Researcher: The chemical problem first. This site is a broad, sheet-like face, rich in aromatic and greasy side chains but dotted with acids and bases. A binder has to cover the grease without burying an unpaired charge. Which protein are we looking at?

Modeller: A mannose-6-phosphate isomerase type II C-terminal domain-containing protein from an unclassified Candidatus Bathyarchaeota. The structures are computed, and so are the binding changes: a model scores predicted interfaces, and nothing here is measured.

Researcher: Here are the two chains, the second being a 69-residue minibinder and our first lead.
Target: MELTKTEKPWGHELLLGEWRGWRIKILHIAEGHRLSKQYHRAKVEYMFNLNDETWTFIQPFQVHRPAAREGDVTIVELSKGSDDDIVRLADDYGRIEAPAATYEIREDDSIQTSKEVPVHV
Starting binder: EKFLARVRYRDPNGEIVVEENEEPRPSVEVYELDDGTKIYILRVEDAILEIRAKEIDKGIFEIEIEIIQ

In silico complex, binder last:
């Protein structure tokens, strides 16, 4: 797979490639930074956080905001759907295109955390 | 295995939308080598990834990824 690095104000993304409709990325969030408060209109995402070894599932219209509070954060993202359908509700870096009042203030109970299964030795 | 995922949001017209979906639960297996390298087997829907990762600083990893299936 060819790697494509994209610099972001919060860190960077590495696009590893696409396989059977999956898009695979690594997100690197620098300490003290966070993504915008955002949702996607069509993109479905699974994020595996390497720091704490947990899964997060993000479906369309689900509001989320990954952050690196102490130390950098590295996330492996597997996603399907558009990579160009983001809606930002709040952003530390001024990337808001629409008034915040038009965006959903989210809540949900859909967060999925994979417990580490027994370690296979 | 599946779980019921629910999200509530306000669309651009100001309408509250509640959607429920049944989604497969992802999984992970973790193995640790003597040198501190971890091997993750990630399973999500029809995809299986092997990730070899070694933390070289707080939150910074050397990573190798292979798609298995």
């Amino acid at each position: 797979m060819e790697l494509t690095k994209t610099e972001k104000p919060w860190g960077h993304e590495l696009l590893l490639g696409e396989w059977r409709g999956w898009r695979i990325k690594i997100l690197h969030i620098a300490e003290g930074h966070r993504l915008s408060k955002q949702y996607h209109r069509a993109k479905v995402e699974y994020m595996f956080n390497l720091n704490d070894e947990t899964w997060t599932f993000i479906q369309p219209f689900q509001v989320h905001r990954p952050a690196a509070r102490e130390g950098d954060v590295t996330i492996v993202e597997l996603s399907k759907g558009s990579d160009d359908d983001i809606v930002r509700l709040a952003d530390d870096y001024g990337r808001i295109e629409a008034p915040a009042a038009t965006y959903e203030i989210r809540e949900d109970d859909s967060i999925q955390t994979s417990k580490e299964v027994p370690v296979h030795v | 295995e599946k779980f019921l995922a629910r999200v509530r949001y306000r669309d651009p017209n100001g309408e509250i939308v509640v959607e429920e979906n049944e989604e497969p639960r992802p999984s992970v297996e973790v193995y640790e080598l003597d040198d501190g390298t971890k091997i993750y087997i990630l399973r999500v829907e029809d995809a299986i990834l092997e990730i070899r990762a070694k933390e070289i600083d707080k939150g910074i990893f050397e990573i190798e990824i292979e798609i298995i299936q």

Researcher: Every swap is in the binder. Round one is V30→D, on the third strand. Is binding to the target better or worse with it?

Modeller: Worse, by prediction. V30 makes only slight contact with the target's E53. D30 sits close to that same residue, and the modelled pose shifts, losing the hydrogen bond from the S27 backbone to target W55. The likely reason is repulsion between two acids. The starting design stays the current lead.

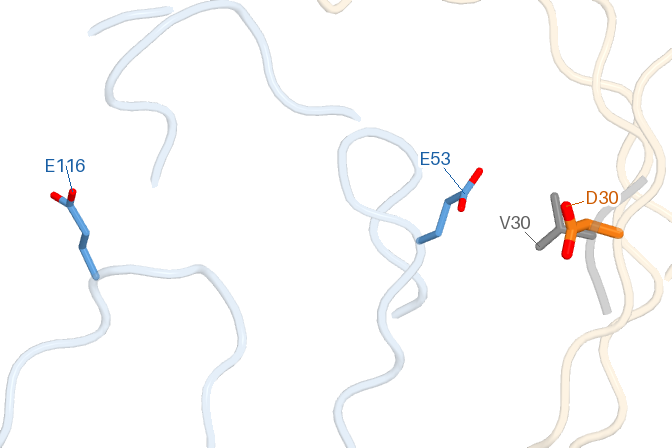
Close-up of V30→D near target residues E53 and E116, with the old side chain in gray, the new one in orange and the target in blue. Dashes in these pictures mark polar contacts in a single prediction; the description keeps to bonds found in a majority of the models.

Researcher: Round two moves to the fifth strand. Statement: A47→V would impair recognition of the target. True?

Modeller: Not true; recognition is predicted to improve. A47 packs only on the target's W22, whereas V47 reaches W19, W22 and L78. A larger greasy side chain probably suits this greasy patch better. A47→V is carried forward in the new current lead.

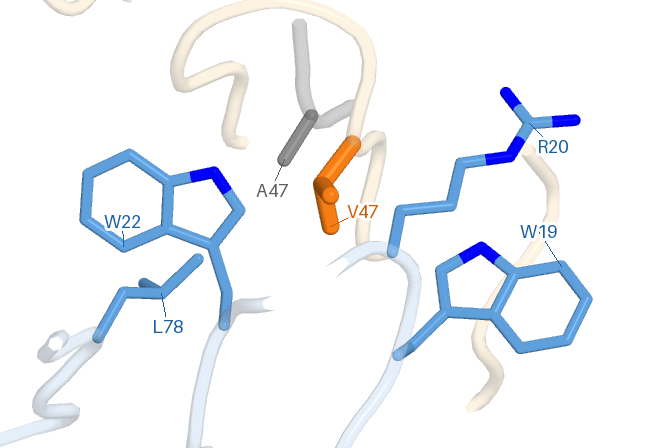
Close-up of A47→V beside target residues W19, R20, W22 and L78.

Researcher: Round three is E45→D, in the loop just before that strand. Would this variant be preferred over the current lead?

Modeller: No; the model expects neither to bind better. E45 hydrogen-bonds to and packs on target W22, and forms a salt bridge with target K80. D45 keeps all three contacts. The shorter acid still carries the negative charge that K80 can pair with, which may be why little changes. The lead stays.

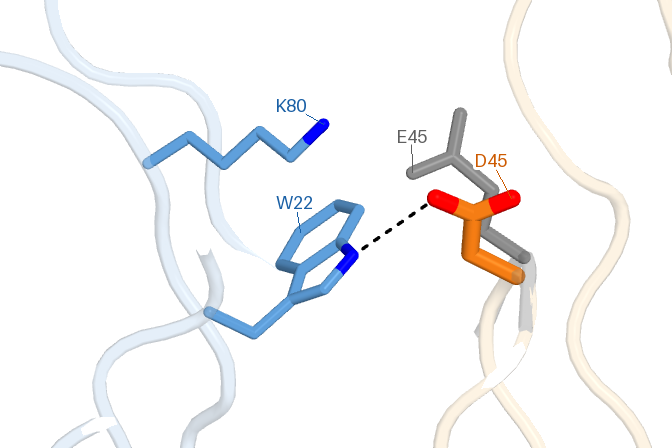
Close-up of E45→D beside target residues W22 and K80.

Researcher: Round four combines three swaps: E45→Q in that loop, K58→F in a later loop, and I63→V on the last strand. Better or worse?

Modeller: Far worse, by prediction. Q45 still packs on target W22 but loses the hydrogen bond there and the salt bridge with K80. F58 still packs on the target's E70 and G71, but the salt bridge with E70 and the backbone pairing with D72 are gone. V63 keeps its packing on target I26. Lost charge pairing is a plausible cause, though the round can't say which swap matters most. The lead is unchanged.

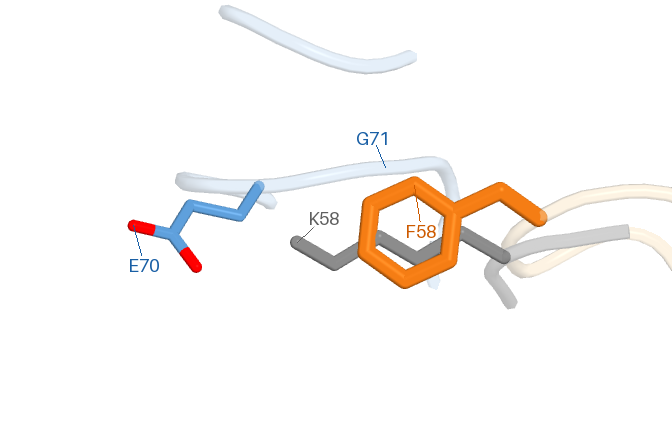
Close-up of K58→F beside target residues E70 and G71.

Researcher: Round five is Y9→Q, on the first strand. Statement: it would impair recognition. True?

Modeller: True; predicted recognition is impaired. Y9 packs on two target aromatics, F61 and Y103. Q9 has only a marginal contact with target V119, and the pose shifts, costing V7 its packing on target Q59. A polar, non-aromatic side chain is probably a poor replacement against those rings. The lead stays.

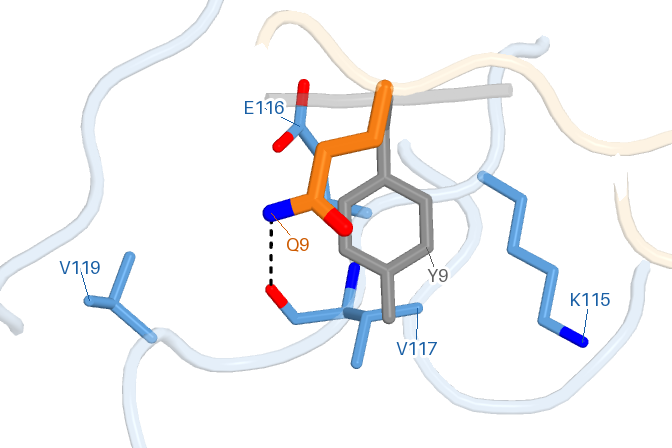
Close-up of Y9→Q, with the old binder laid onto the new pose, near target residues K115, E116, V117 and V119.

Researcher: Round six has three swaps: P12→E in a loop, E23→D on the second strand, and I67→A on the last strand. Would this variant be preferred?

Modeller: No; the current lead is predicted to bind better. Position 12 has no steady target contact before or after. E23 packs on target F57, which D23 scarcely reaches. I67 packs on the target's M1, W19 and I24, while A67 keeps only W19. The pose also shifts. Smaller side chains covering less grease would fit the result, but the three effects can't be separated.

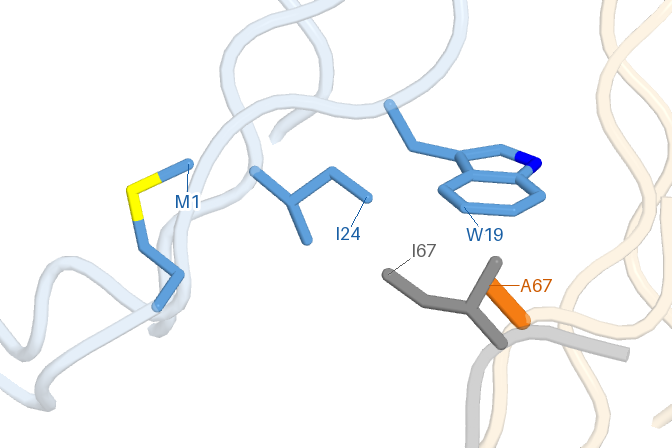
Close-up of I67→A beside target residues M1, W19 and I24.

Researcher: Round seven is P24→L, on the second strand. Better or worse?

Modeller: Worse, in the model. P24 packs on target W22 and Y46, and its backbone hydrogen-bonds to Y46. L24 keeps the backbone bond but loses the packing on both rings. Leucine is greasy too, so greasiness alone seems not to be enough here; the contacts don't show why it fails to pack. The lead holds.

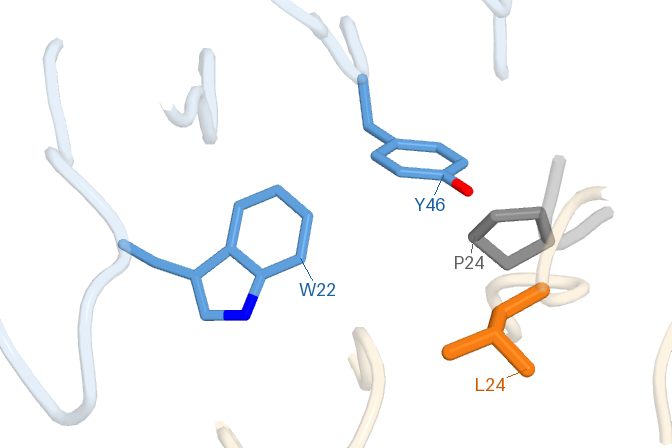
Close-up of P24→L beside target residues W22 and Y46.

Researcher: Round eight is R6→Q, on the first strand. Statement: it would impair recognition. True?

Modeller: Not true; predicted recognition stays steady. In the lead, R6 touches the target through its backbone, which hydrogen-bonds to Q59. That bond is absent with Q6, which leaves only a slight contact. The arginine side chain itself has no listed target contact, so little may be lost with it. No change of lead.

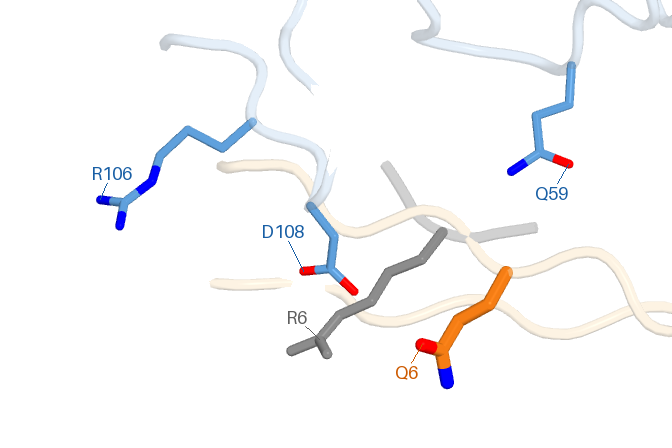
Close-up of R6→Q near target residues Q59, R106 and D108.

Researcher: Round nine: R10→K on the first strand, P26→R in a loop, and L49→I on the fifth strand. Would this variant be preferred?

Modeller: No; the current lead is predicted to bind far better. Position 10 has no steady contact either way. R26 still packs on target Y46 and W55, and I49 still packs on I24 and L78. The losses lie elsewhere: F3 leaves target F57, the S27 backbone loses its bond to W55, and E45 loses its bond to W22. A charged arginine among aromatics is one suspect, but the contacts don't settle it.

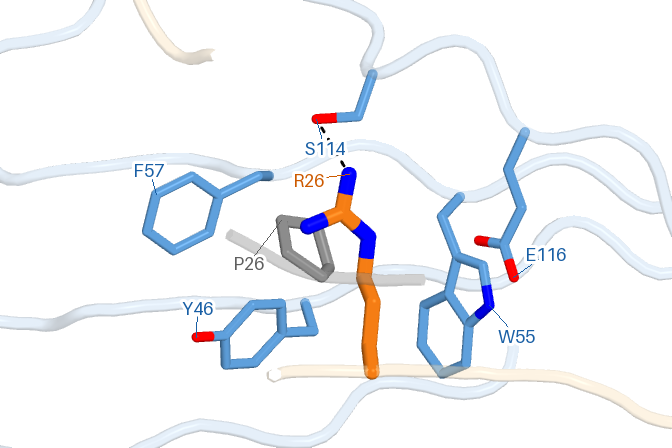
Close-up of P26→R near target residues Y46, W55, F57, S114 and E116.

Researcher: Round ten: R10→I on the first strand, E23→Y on the second, and D46→N in the loop beside E45. Better or worse?

Modeller: Better, by prediction. I10 gains backbone pairing with target E104 and packs on it. E23 packs only on target F57, while Y23 packs on V44, F57 and Q59. N46 keeps its backbone bond to target R20 and now packs on that residue. Y9 also picks up target I105. The larger, uncharged tyrosine may help cover the grease, but credit belongs to the trio. All three swaps are carried forward in the new current lead.

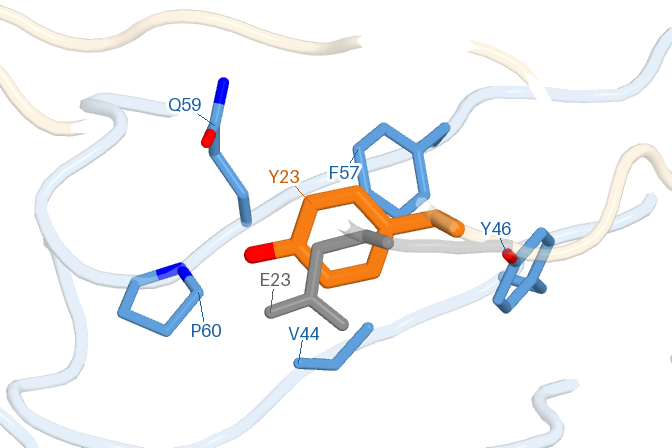
Close-up of E23→Y beside target residues V44, Y46, F57, Q59 and P60.

Researcher: Round eleven: Y23→M, E45→D and N46→D together. Statement: they would impair recognition. True?

Modeller: True; predicted recognition is impaired. M23 keeps target F57 but drops V44 and Q59. D45 holds its contacts with W22 and K80, as it does in round three, where it is neutral alone. D46 still packs on target R20 but loses the backbone bond. Losing the tyrosine's ring is a reasonable suspect, though N46→D could contribute. The lead stays.

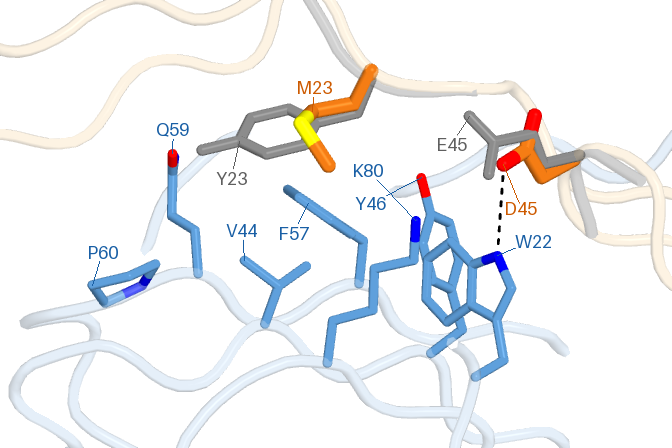
Close-up of Y23→M and E45→D near target residues W22, V44, Y46, F57, Q59, P60 and K80.

Researcher: Round twelve is V28→M, on the third strand. Would this variant be preferred?

Modeller: No; neither is predicted to bind better. V28 packs on target F48 and W55. M28 keeps F48 and trades W55 for V121. One greasy side chain replaces another, which may explain the even result. The lead is unchanged.

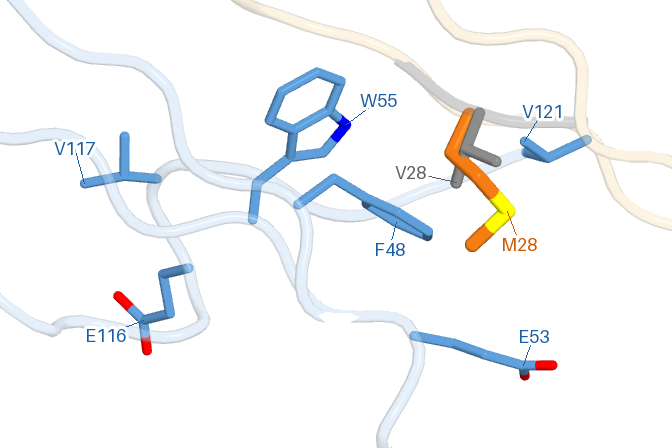
Close-up of V28→M near target residues F48, E53, W55, E116, V117 and V121.

Researcher: Round thirteen: P24→I on the second strand, E32→D on the third, and G59→I in the loop next to K58. Better or worse?

Modeller: Far worse, in the model. I24 keeps the backbone bond to target Y46 but loses the packing on W22 and Y46, just as L24 does. E32 has only faint contact with target H120 and V121, and D32 has none. I59 packs on target G71 and D72, but the backbone bond to T74 goes, as does K58's backbone pairing with D72. Isoleucine's bulk may disturb that loop, yet the damage can't be divided among the swaps.

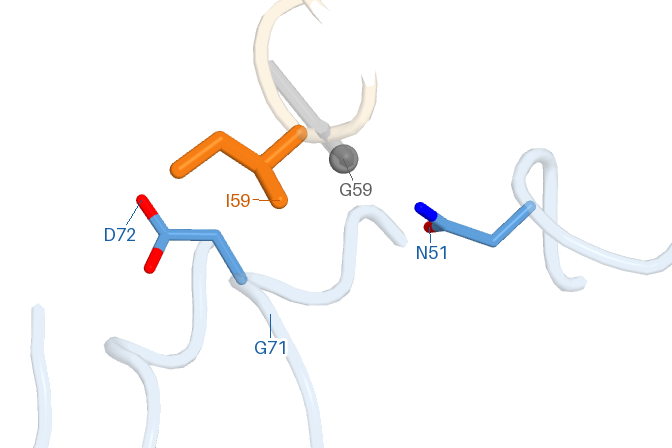
Close-up of G59→I beside target residues N51, G71 and D72.

Researcher: Round fourteen is E32→L alone. Statement: it would impair recognition. True?

Modeller: Not true; predicted recognition holds steady. E32's faint contact with target H120 and V121 disappears, and R8 gains a salt bridge with target D109. Position 32 probably lies too far from the target for its side chain to matter much. The lead stays.

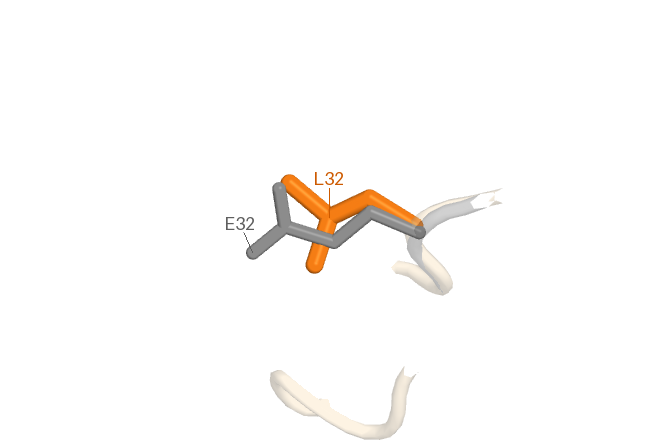
Close-up of E32→L, where no target residue is close enough to be drawn.

Researcher: Round fifteen returns to the first strand with R6→I. Would this variant be preferred?

Modeller: No; the two are predicted to be level. The backbone bond to target Q59 survives with I6. As with R6→Q, removing the arginine's charge costs nothing visible, probably because that side chain does little at the interface. No new lead.

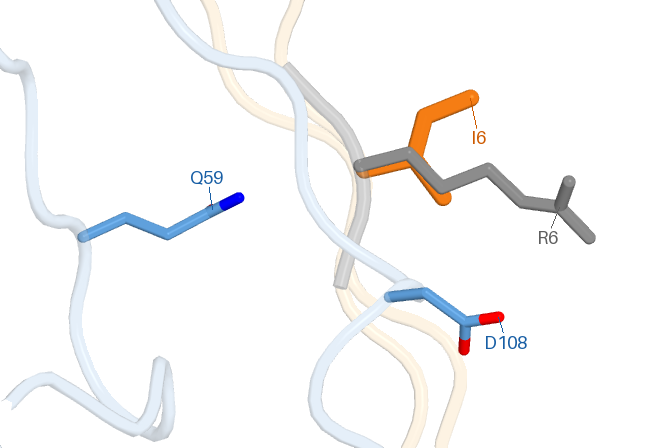
Close-up of R6→I near target residues Q59 and D108.

Researcher: Round sixteen is Y23→P, on the second strand. Better or worse?

Modeller: Worse, by prediction. P23 still packs on target F57 but loses V44 and Q59, and the R6 backbone bond to Q59 goes too. Proline is smaller than tyrosine and has no aromatic ring, so it likely covers less of this patch. The lead holds.

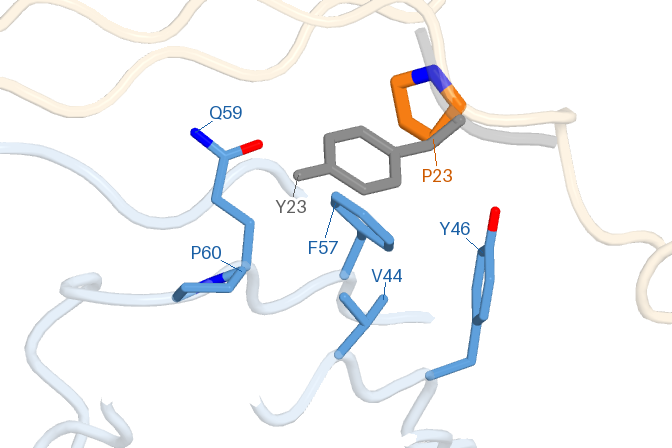
Close-up of Y23→P near target residues V44, Y46, F57, Q59 and P60.

Researcher: Round seventeen is P26→W, in the loop before the third strand. Statement: it would impair recognition. True?

Modeller: Not true; predicted recognition stays steady. W26 keeps target Y46 and W55 and adds F57, but the S27 backbone bond to W55 and I65's packing on I26 are lost. The added aromatic contact may simply offset those losses.

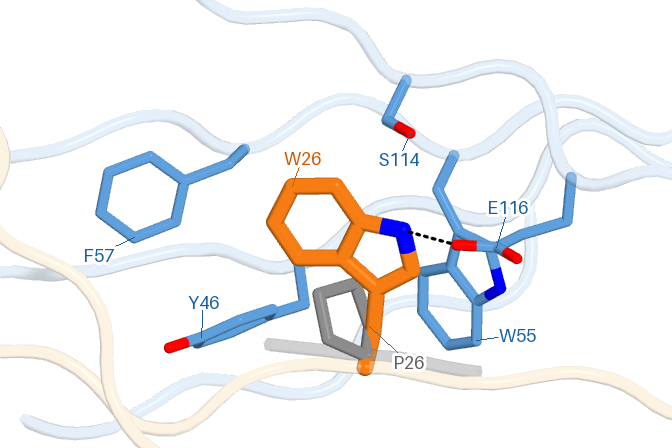
Close-up of P26→W near target residues Y46, W55, F57, S114 and E116.

Researcher: So which design finishes as the best?

Modeller: The lead from round ten, carrying A47→V, R10→I, E23→Y and D46→N. It is predicted to bind far better than the starting design.
Final binder: EKFLARVRYIDPNGEIVVEENEYPRPSVEVYELDDGTKIYILRVENVILEIRAKEIDKGIFEIEIEIIQ

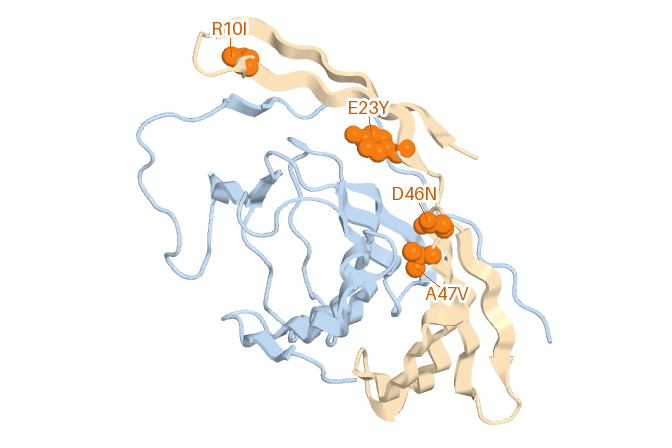
The whole final complex, with the target in pale blue, the binder in pale orange and the side chains that differ from the start as orange spheres.

Researcher: What does this target want from a binder?

Modeller: The predictions favor greasy side chains over the target's W19, W22, I24 and L78. V47 has the clearest support, since its swap is tested alone; L49 and I67 pack there too. They favor aromatics at two places: Y9 against F61 and Y103, and Y23 across V44, F57 and Q59. P24 belongs against W22 and Y46, where leucine alone does worse and isoleucine appears in a failing trio.

Researcher: And the charges?

Modeller: Match them. An acid at 45 faces target K80, and glutamate or aspartate serves. K38 pairs with target E53, and K58 sits by E70, though K58 is only tested in a group. Avoid an acid at 30, near E53, and a polar swap at 9. Be wary of arginine at 26 and bulk at 59, where the evidence is tangled with other swaps. Positions 6, 28 and 32 look more forgiving: each accepts at least one greasy replacement with no predicted change.